A nanobody against a putative pterin-4-alpha-carbinolamine dehydratase

A glutamate, projecting from a helix with a valine and a phenylalanine one turn further along, marked the site on the target, a putative pterin-4-alpha-carbinolamine dehydratase from the Patescibacteria group. Nothing was measured in a laboratory: all structures were predicted, and each effect was judged from the computed interface.

The target sequence was: MKIHLTDKKCVACEGGIPPLTPDEIAVFQPQVSEWIVSKDGLSISRELTFKDFKEAVSFLNEVANVAEEEGHHPDINLHAFRKVSITLSTHAISGLSENDFIVAAKIDQLV

The starting nanobody was: QVQLQESGGGLVQAGGSLRLSCAASGNTDSIYFMGWYRQAPGKEREFVAAISSDGSTGYADSVKGRFTISRDNAKNTVYLQMNSLKPEDTAVYYCASSVKLYWGQGTQVTVSS

Predicted starting complex, target first:
């Protein structure tokens, strides 16, 4: 059976695993093509613009539900009243893990 | 927990071919990413190829055009078809899932000139 990123659950990153390398990130990135990999390869981010403040806040509440369900939380910035920047990384390994891509794919389903 | 078992390694002449297999067992319905890495004596373990369950693949530059990764989701098995083998491909080949969280024991590939 084919498994999509959105079918997966985040697994606690208990340390001892190195972060994803650029070669490994390249395998995940096509599934979350709207997300930008940082220059240092340690985070991914997406910027979104909504119709108004209410829609931006409503979207953030949906993101919060995903983050709580997965136990993996993005950094969120709401600015210019309707612009949202979402950044994902895995602090326990100081870089990217599969969890970052799982949550990114689930957030994309909300857009 | 996921357990990985590599097979298919061996001795082959330069220019020849081998097909490695990696069978996954245990909690396999959570496996998205499976990859092959290799380690030659005195060198660091290096990425070779990976495949996602969505079918995205990636290859190290040193193996592009010669190696092909494929996946049989029904068998929870990933294959590495290695063609046009060179002596510098000699290494222990490791299978990994969940991006380096679970590893197999490795299978030796030796390419003789």
């Amino acid at each position: 059976m084919k498994i999509h990123l959105t079918d997966k659950k985040c697994v606690a990153c208990e340390g001892g695993i190195p972060p994803l390398t650029p070669d490994e990130i390249a395998v995940f990135q096509p599934q979350v093509s709207e997300w930008i990999v940082s220059k240092d390869g340690l985070s991914i981010s997406r910027e979104l613009t909504f119709k108004d403040f209410k829609e931006a806040v409503s979207f953030l509440n949906e993101v919060a539900n995903v983050a709580e369900e997965e136990g993996h939380h993005p950094d969120i910035n709401l600015h210019a009243f309707r612009k949202v920047s979402i950044t994902l990384s895995t602090h326990a390994i100081s870089g990217l893990s599969e969890n970052d891509f799982i949550v990114a794919a689930k957030i994309d389903q909300l857009v | 927990q996921v357990q990985l078992q590599e097979s298919g390694g061996g001795l082959v002449q330069a220019g020849g071919s081998l097909r490695l297999s990696c069978a996954a067992s245990g909690n396999t319905d959570s496996i998205y990413f499976m990859g092959w890495y290799r380690q030659a004596p005195g060198k660091e373990r290096e990425f070779v190829a990976a495949i996602s369950s969505d079918g995205s693949t990636g290859y190290a530059d040193s193996v592009k055009g010669r190696f092909t990764i494929s996946r049989d989701n029904a068998k929870n098995t990933v294959y590495l078809q290695m063609n046009s083998l060179k002596p510098e491909d000699t290494a222990v080949y490791y299978c990994a899932s969940s991006v380096k969280l679970y590893w197999g024991q490795g299978t030796q590939v030796t390419v003789s000139s």

With each chain numbered sequentially rather than by an antibody scheme, this glutamate was Glu24. It formed a hydrogen bond with the binder's framework Tyr37 and a salt bridge with its CDR3 Lys100. Each candidate was built on, and compared with, the best design so far, called the template.

The first candidate combined F33L in CDR1 with S53Y in CDR2. Phe33 had rested on the target's Glu24, Val27 and Phe28, while Ser53 touched target Ile3 and hydrogen-bonded to its backbone. Predicted binding was much weaker. No reliable pose emerged, and the two effects could not be separated.

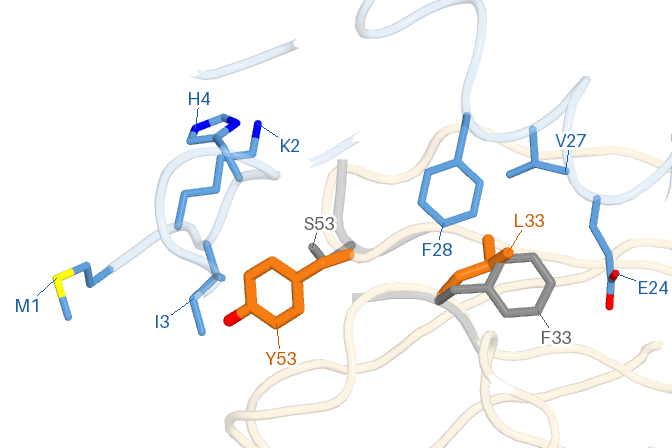
F33L and S53Y near target Ile3, Glu24, Val27 and Phe28, with old side chains gray, new ones orange and target residues blue. Dashes in these pictures mark polar contacts in a single prediction; some don't hold up in repeat predictions, and the text doesn't count them.

F33L was then made alone, exchanging the aromatic ring on the target helix for a smaller, branched side chain. This too was predicted to be very harmful. The nanobody could not be placed with confidence, suggesting that the starting interface depended on the ring's broad surface.

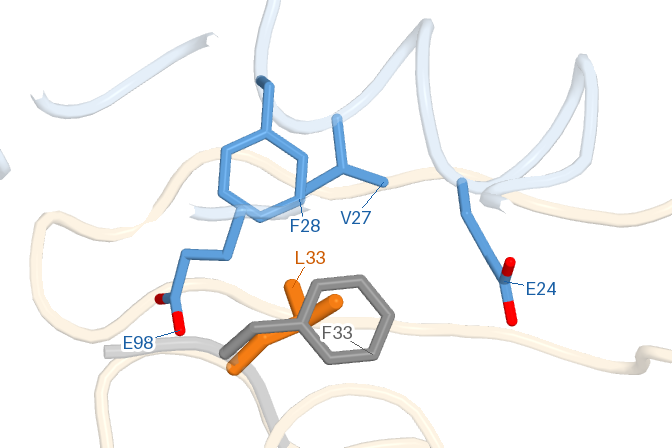
F33L beside target Glu24, Val27 and Phe28.

S56N replaced a CDR2 serine that touched target Val27 and hydrogen-bonded to Gln31. Predicted binding was stronger, and this candidate became the template. Asn56 bonded to the backbone of target Val27 and lay against Pro30, so the longer amide probably fitted this end of the helix better.

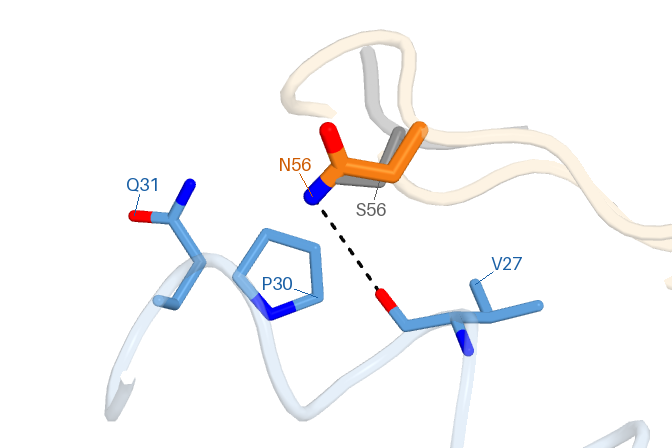
S56N beside target Val27, Pro30 and Gln31.

In CDR3, S98H was paired with V99F. Ser98 had only grazed the target's Lys8 and Glu98, whereas Val99 sat against its Leu20, Glu24 and Phe28. The pair was predicted to be very harmful. His98 found no lasting partner, and Phe99 touched target Leu20, Phe28 and Glu98 but not Glu24. Either ring may have been too bulky here.

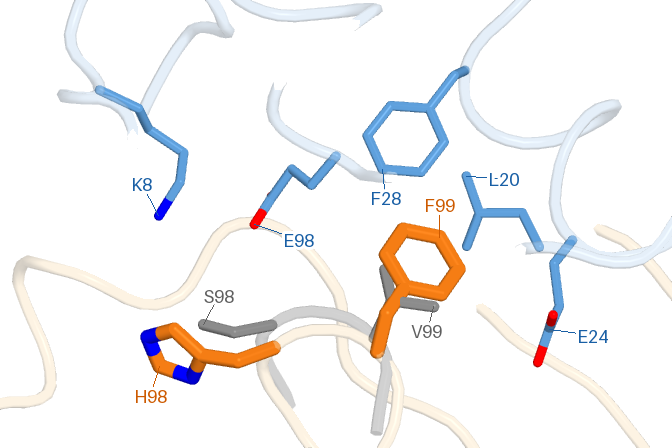
S98H and V99F among target Lys8, Leu20, Glu24, Phe28 and Glu98.

S53E put a negative charge in place of the serine bonded to the backbone of target Ile3. Binding was predicted to weaken. The nanobody adopted a different pose, with Glu53 forming a salt bridge to target Lys39, which apparently did not make up for the original arrangement.

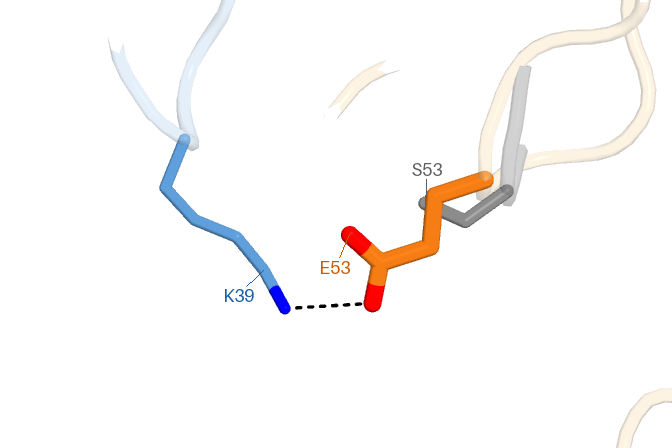
S53E near target Lys39, with the old binder laid onto the new pose.

K100F removed the lysine that paired with target Glu24 and hydrogen-bonded to the backbone of Pro19. The replacement was predicted to be harmful. Phe100 leaned on target Ile17 and Pro18 instead, and this nonpolar contact seemed a poor exchange for two polar links.

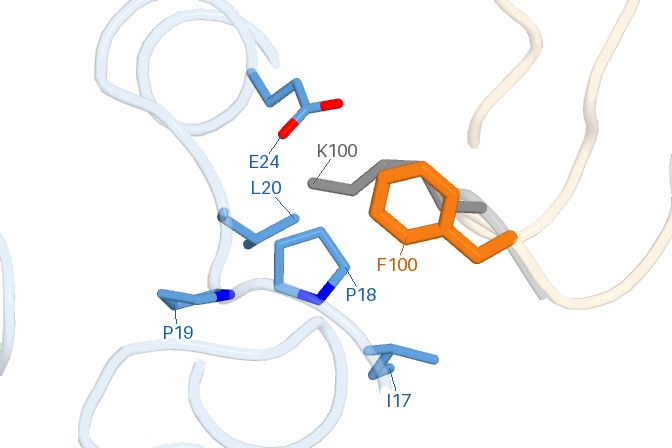
K100F near target Ile17, Pro18, Pro19 and Glu24.

I51V in CDR2 and S98T in CDR3 altered residues at the fringe of the interface, the first near target Val27 and the second near Lys8 and Glu98. Predicted binding fell sharply, and no dependable pose remained. Such faint contacts did not explain the loss.

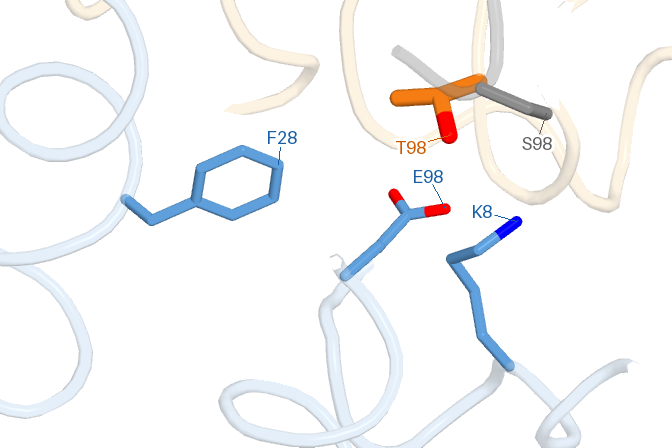
S98T near target Lys8, Phe28 and Glu98, laid onto the earlier pose.

S53A removed the hydroxyl beside target Ile3, while S98I enlarged the serine that skimmed target Lys8 and Glu98. Together they were predicted to do great harm. The pose was uncertain, leaving a lost hydrogen bond and a crowded CDR3 as possible causes.

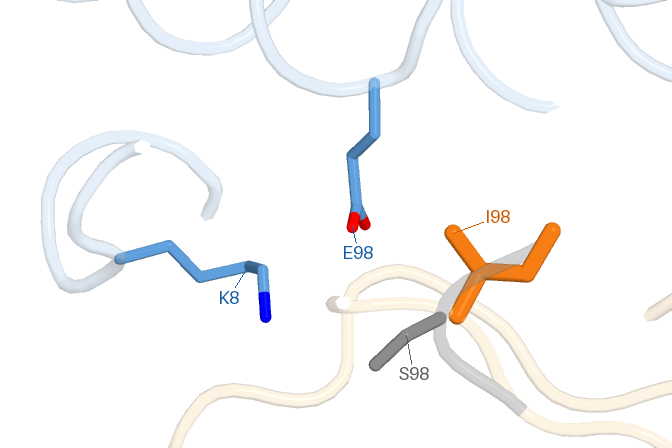
S98I near target Lys8 and Glu98, laid onto the earlier pose.

S52G and D54Y both lay in CDR2, where Ser52 brushed target Val27 and Asp54 rested against target Gln31. Much weaker binding was predicted, without a credible pose. Glycine may have loosened the loop, or tyrosine may have been hard to accommodate.

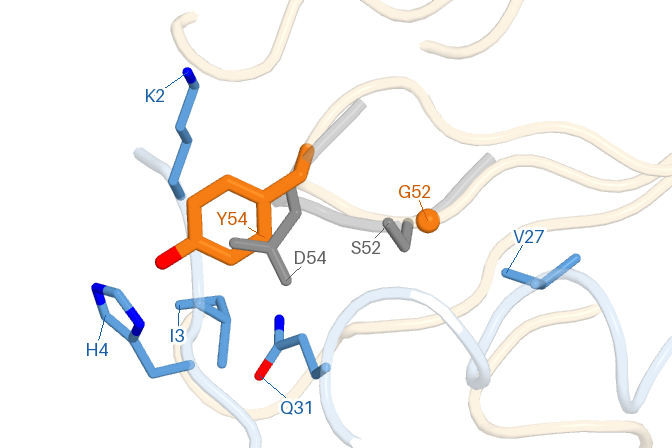
S52G and D54Y near target His4, Val27 and Gln31.

S53R and V99L lengthened two side chains, one facing target Ile3 and the other target Leu20, Glu24 and Phe28. This combination was predicted to be severely harmful. With no settled pose to inspect, neither replacement could be singled out.

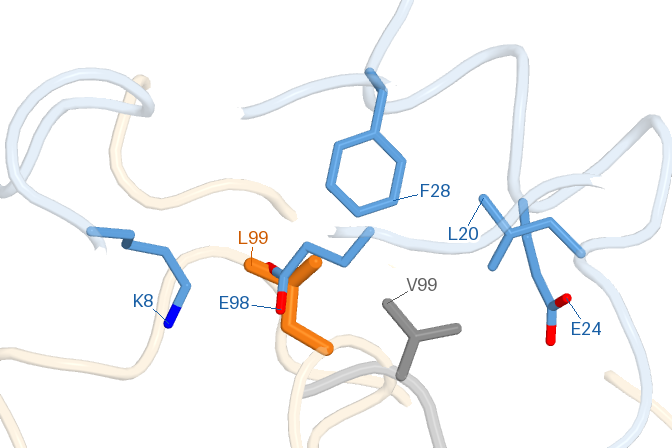
V99L near target Leu20, Glu24 and Phe28, laid onto the earlier pose.

S53N again changed the serine bonded to target Ile3, accompanied by T57E at a CDR2 position that scarcely reached target Val27. Predicted binding was weaker. Asn53 still touched Ile3 but lacked the backbone hydrogen bond, and Glu57 stayed marginal. Either the missing bond or the added charge could have been responsible.

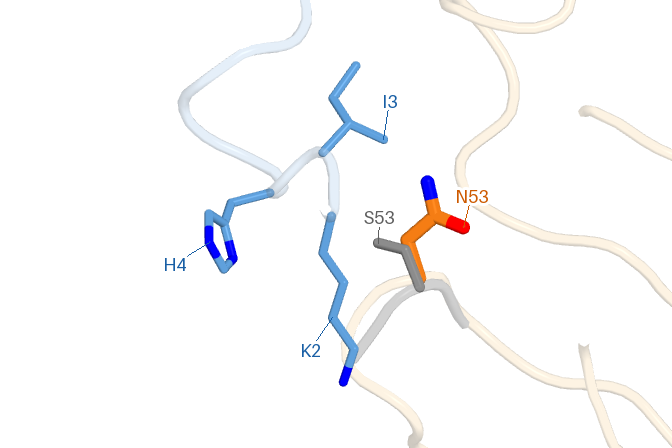
S53N beside target Lys2, Ile3 and His4.

Y32L replaced a CDR1 tyrosine that spanned the target's His4, Leu5, Lys8 and Phe28, and S98Y put a ring at the edge of its Lys8 and Glu98. The prediction was for far weaker binding, with the complex poorly defined. Leucine may have covered too little of that patch, although every earlier candidate altering binder Ser98 had also fared badly.

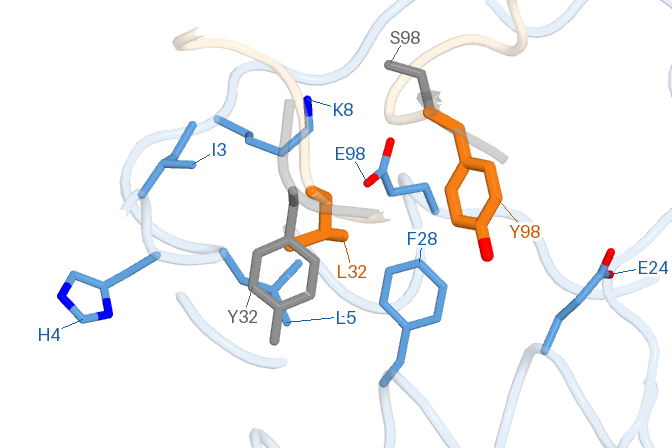
Y32L and S98Y near target His4, Leu5, Lys8 and Phe28, laid onto the earlier pose.

F33L and S53E were next combined, changing the ring on target Glu24, Val27 and Phe28 and the serine on target Ile3. The pair was predicted to be helpful and entered the template. Leu33 kept the contacts with Val27 and Phe28, while Glu53 lay against target His4 and formed a salt bridge with Lys8. The binder's Asp54 gained a hydrogen bond to the His4 backbone, its Asp29 took over from Ser30 in making a backbone bond to Lys8, and its Val99 left Phe28.

Each replacement had been unfavorable alone, although F33L had been tried only before Asn56 was present. One reading is that the smaller leucine let the loops settle where the glutamate could reach target Lys8.

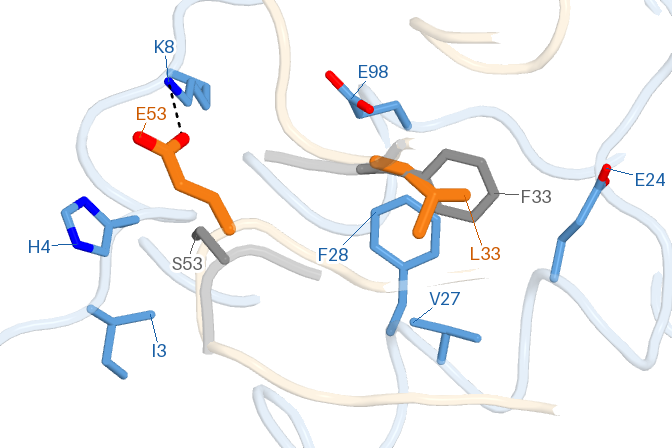
F33L and S53E among target His4, Lys8, Val27 and Phe28.

Y32Q and T57W changed the tyrosine lying across target His4, Leu5, Lys8 and Phe28 and the threonine at the margin of target Val27. Predicted binding dropped steeply, and the pose became unreliable. Both candidates lacking Tyr32 had now done poorly, which suggested that its ring mattered, though neither tested this alone.

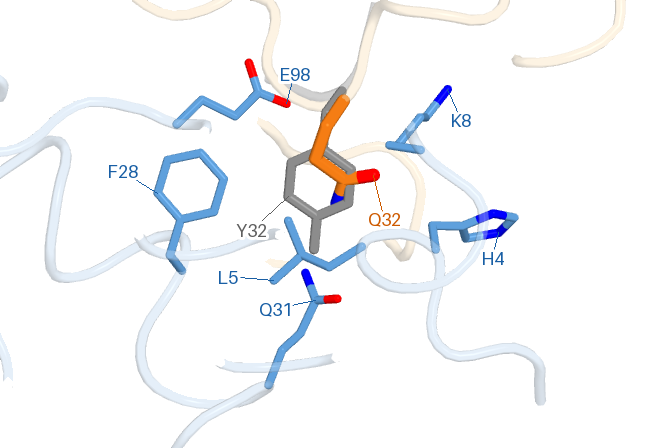
Y32Q near target His4, Leu5, Lys8 and Phe28.

D29E in CDR1 and K100R in CDR3 both preserved charge. Asp29 had held target Lys8 through its own backbone, and Lys100 had paired with target Glu24. The replacements were predicted to be harmless but brought no gain, so the template stayed. Glu29 kept the bond, as expected of a main-chain contact. Arg100 kept the salt bridge and reached the backbone of target Pro19, and binder Val99 regained target Phe28, yet these added contacts gave no evident net benefit.

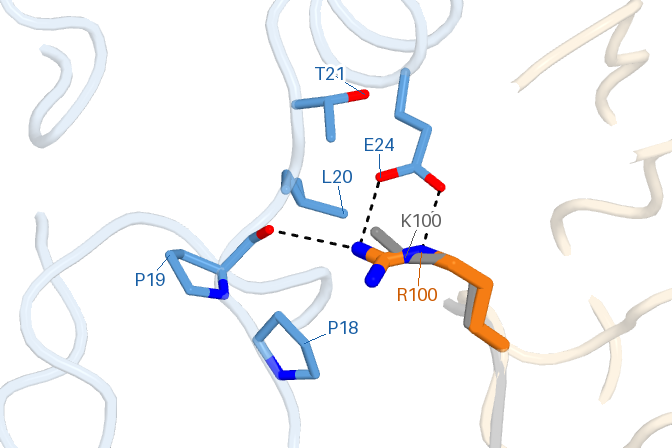
K100R near target Pro18, Pro19 and Glu24.

G58N in CDR2 was paired with K100R, replacing a glycine that hardly met target Val27 and the lysine bridged to target Glu24. Stronger binding was predicted, and both replacements joined the template. Asn58 hydrogen-bonded to the backbone of target Asp23 and rested on Ala26. Arg100 kept the salt bridge, touched target Pro18 and bonded to the Pro19 backbone, while binder Leu33 gained contact with Glu24. Because K100R had brought no gain alongside D29E, the asparagine seemed the likelier contributor, but neither replacement was tried alone.

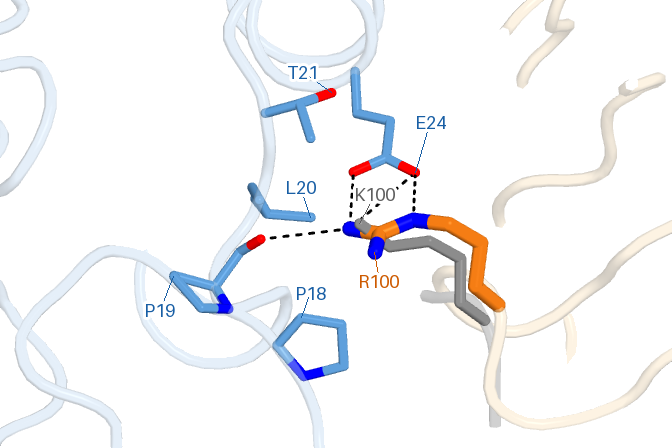
K100R beside target Pro18, Pro19, Leu20 and Glu24.

This candidate was the best overall. It carried F33L, S53E, S56N, G58N and K100R, its interface was modelled with confidence, and its predicted binding was far stronger than that of the starting nanobody.

Its sequence was: QVQLQESGGGLVQAGGSLRLSCAASGNTDSIYLMGWYRQAPGKEREFVAAISEDGNTNYADSVKGRFTISRDNAKNTVYLQMNSLKPEDTAVYYCASSVRLYWGQGTQVTVSS

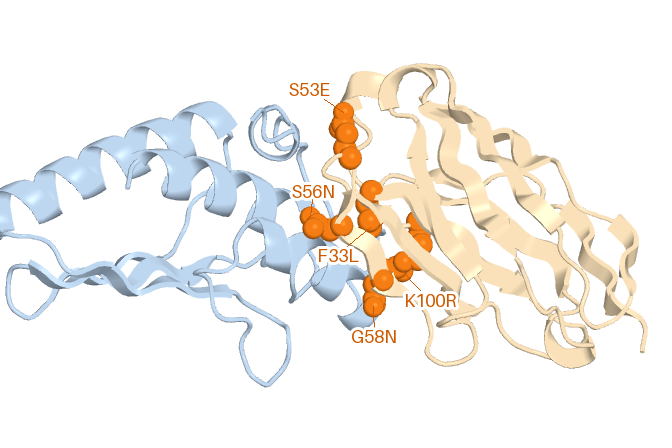
The whole final complex, with the target pale blue, the binder pale orange and the side chains that differ from the start as orange spheres.

The predictions favored a binder that met target Glu24 with a long, positive side chain at position 100 and a hydrogen bond from Tyr37. Nonpolar contact came from the binder's aromatic Tyr32 over target His4, Leu5, Lys8 and Phe28, and from its compact Val99 against target Leu20. Asparagines at binder positions 56 and 58 supplied hydrogen bonds along the target helix. Leucine at 33, on target Val27 and Phe28, and glutamate at 53, paired with target Lys8, were favored only together, in an arrangement where binder Asp54 bonded to the backbone of target His4 and Leu5. The predictions argued against making either of those two replacements alone, and against trading the charge at 100 for a ring. On the less certain evidence of paired replacements, they also discouraged removing the ring of binder Tyr32 or enlarging its Asp54, Ser98 or Val99.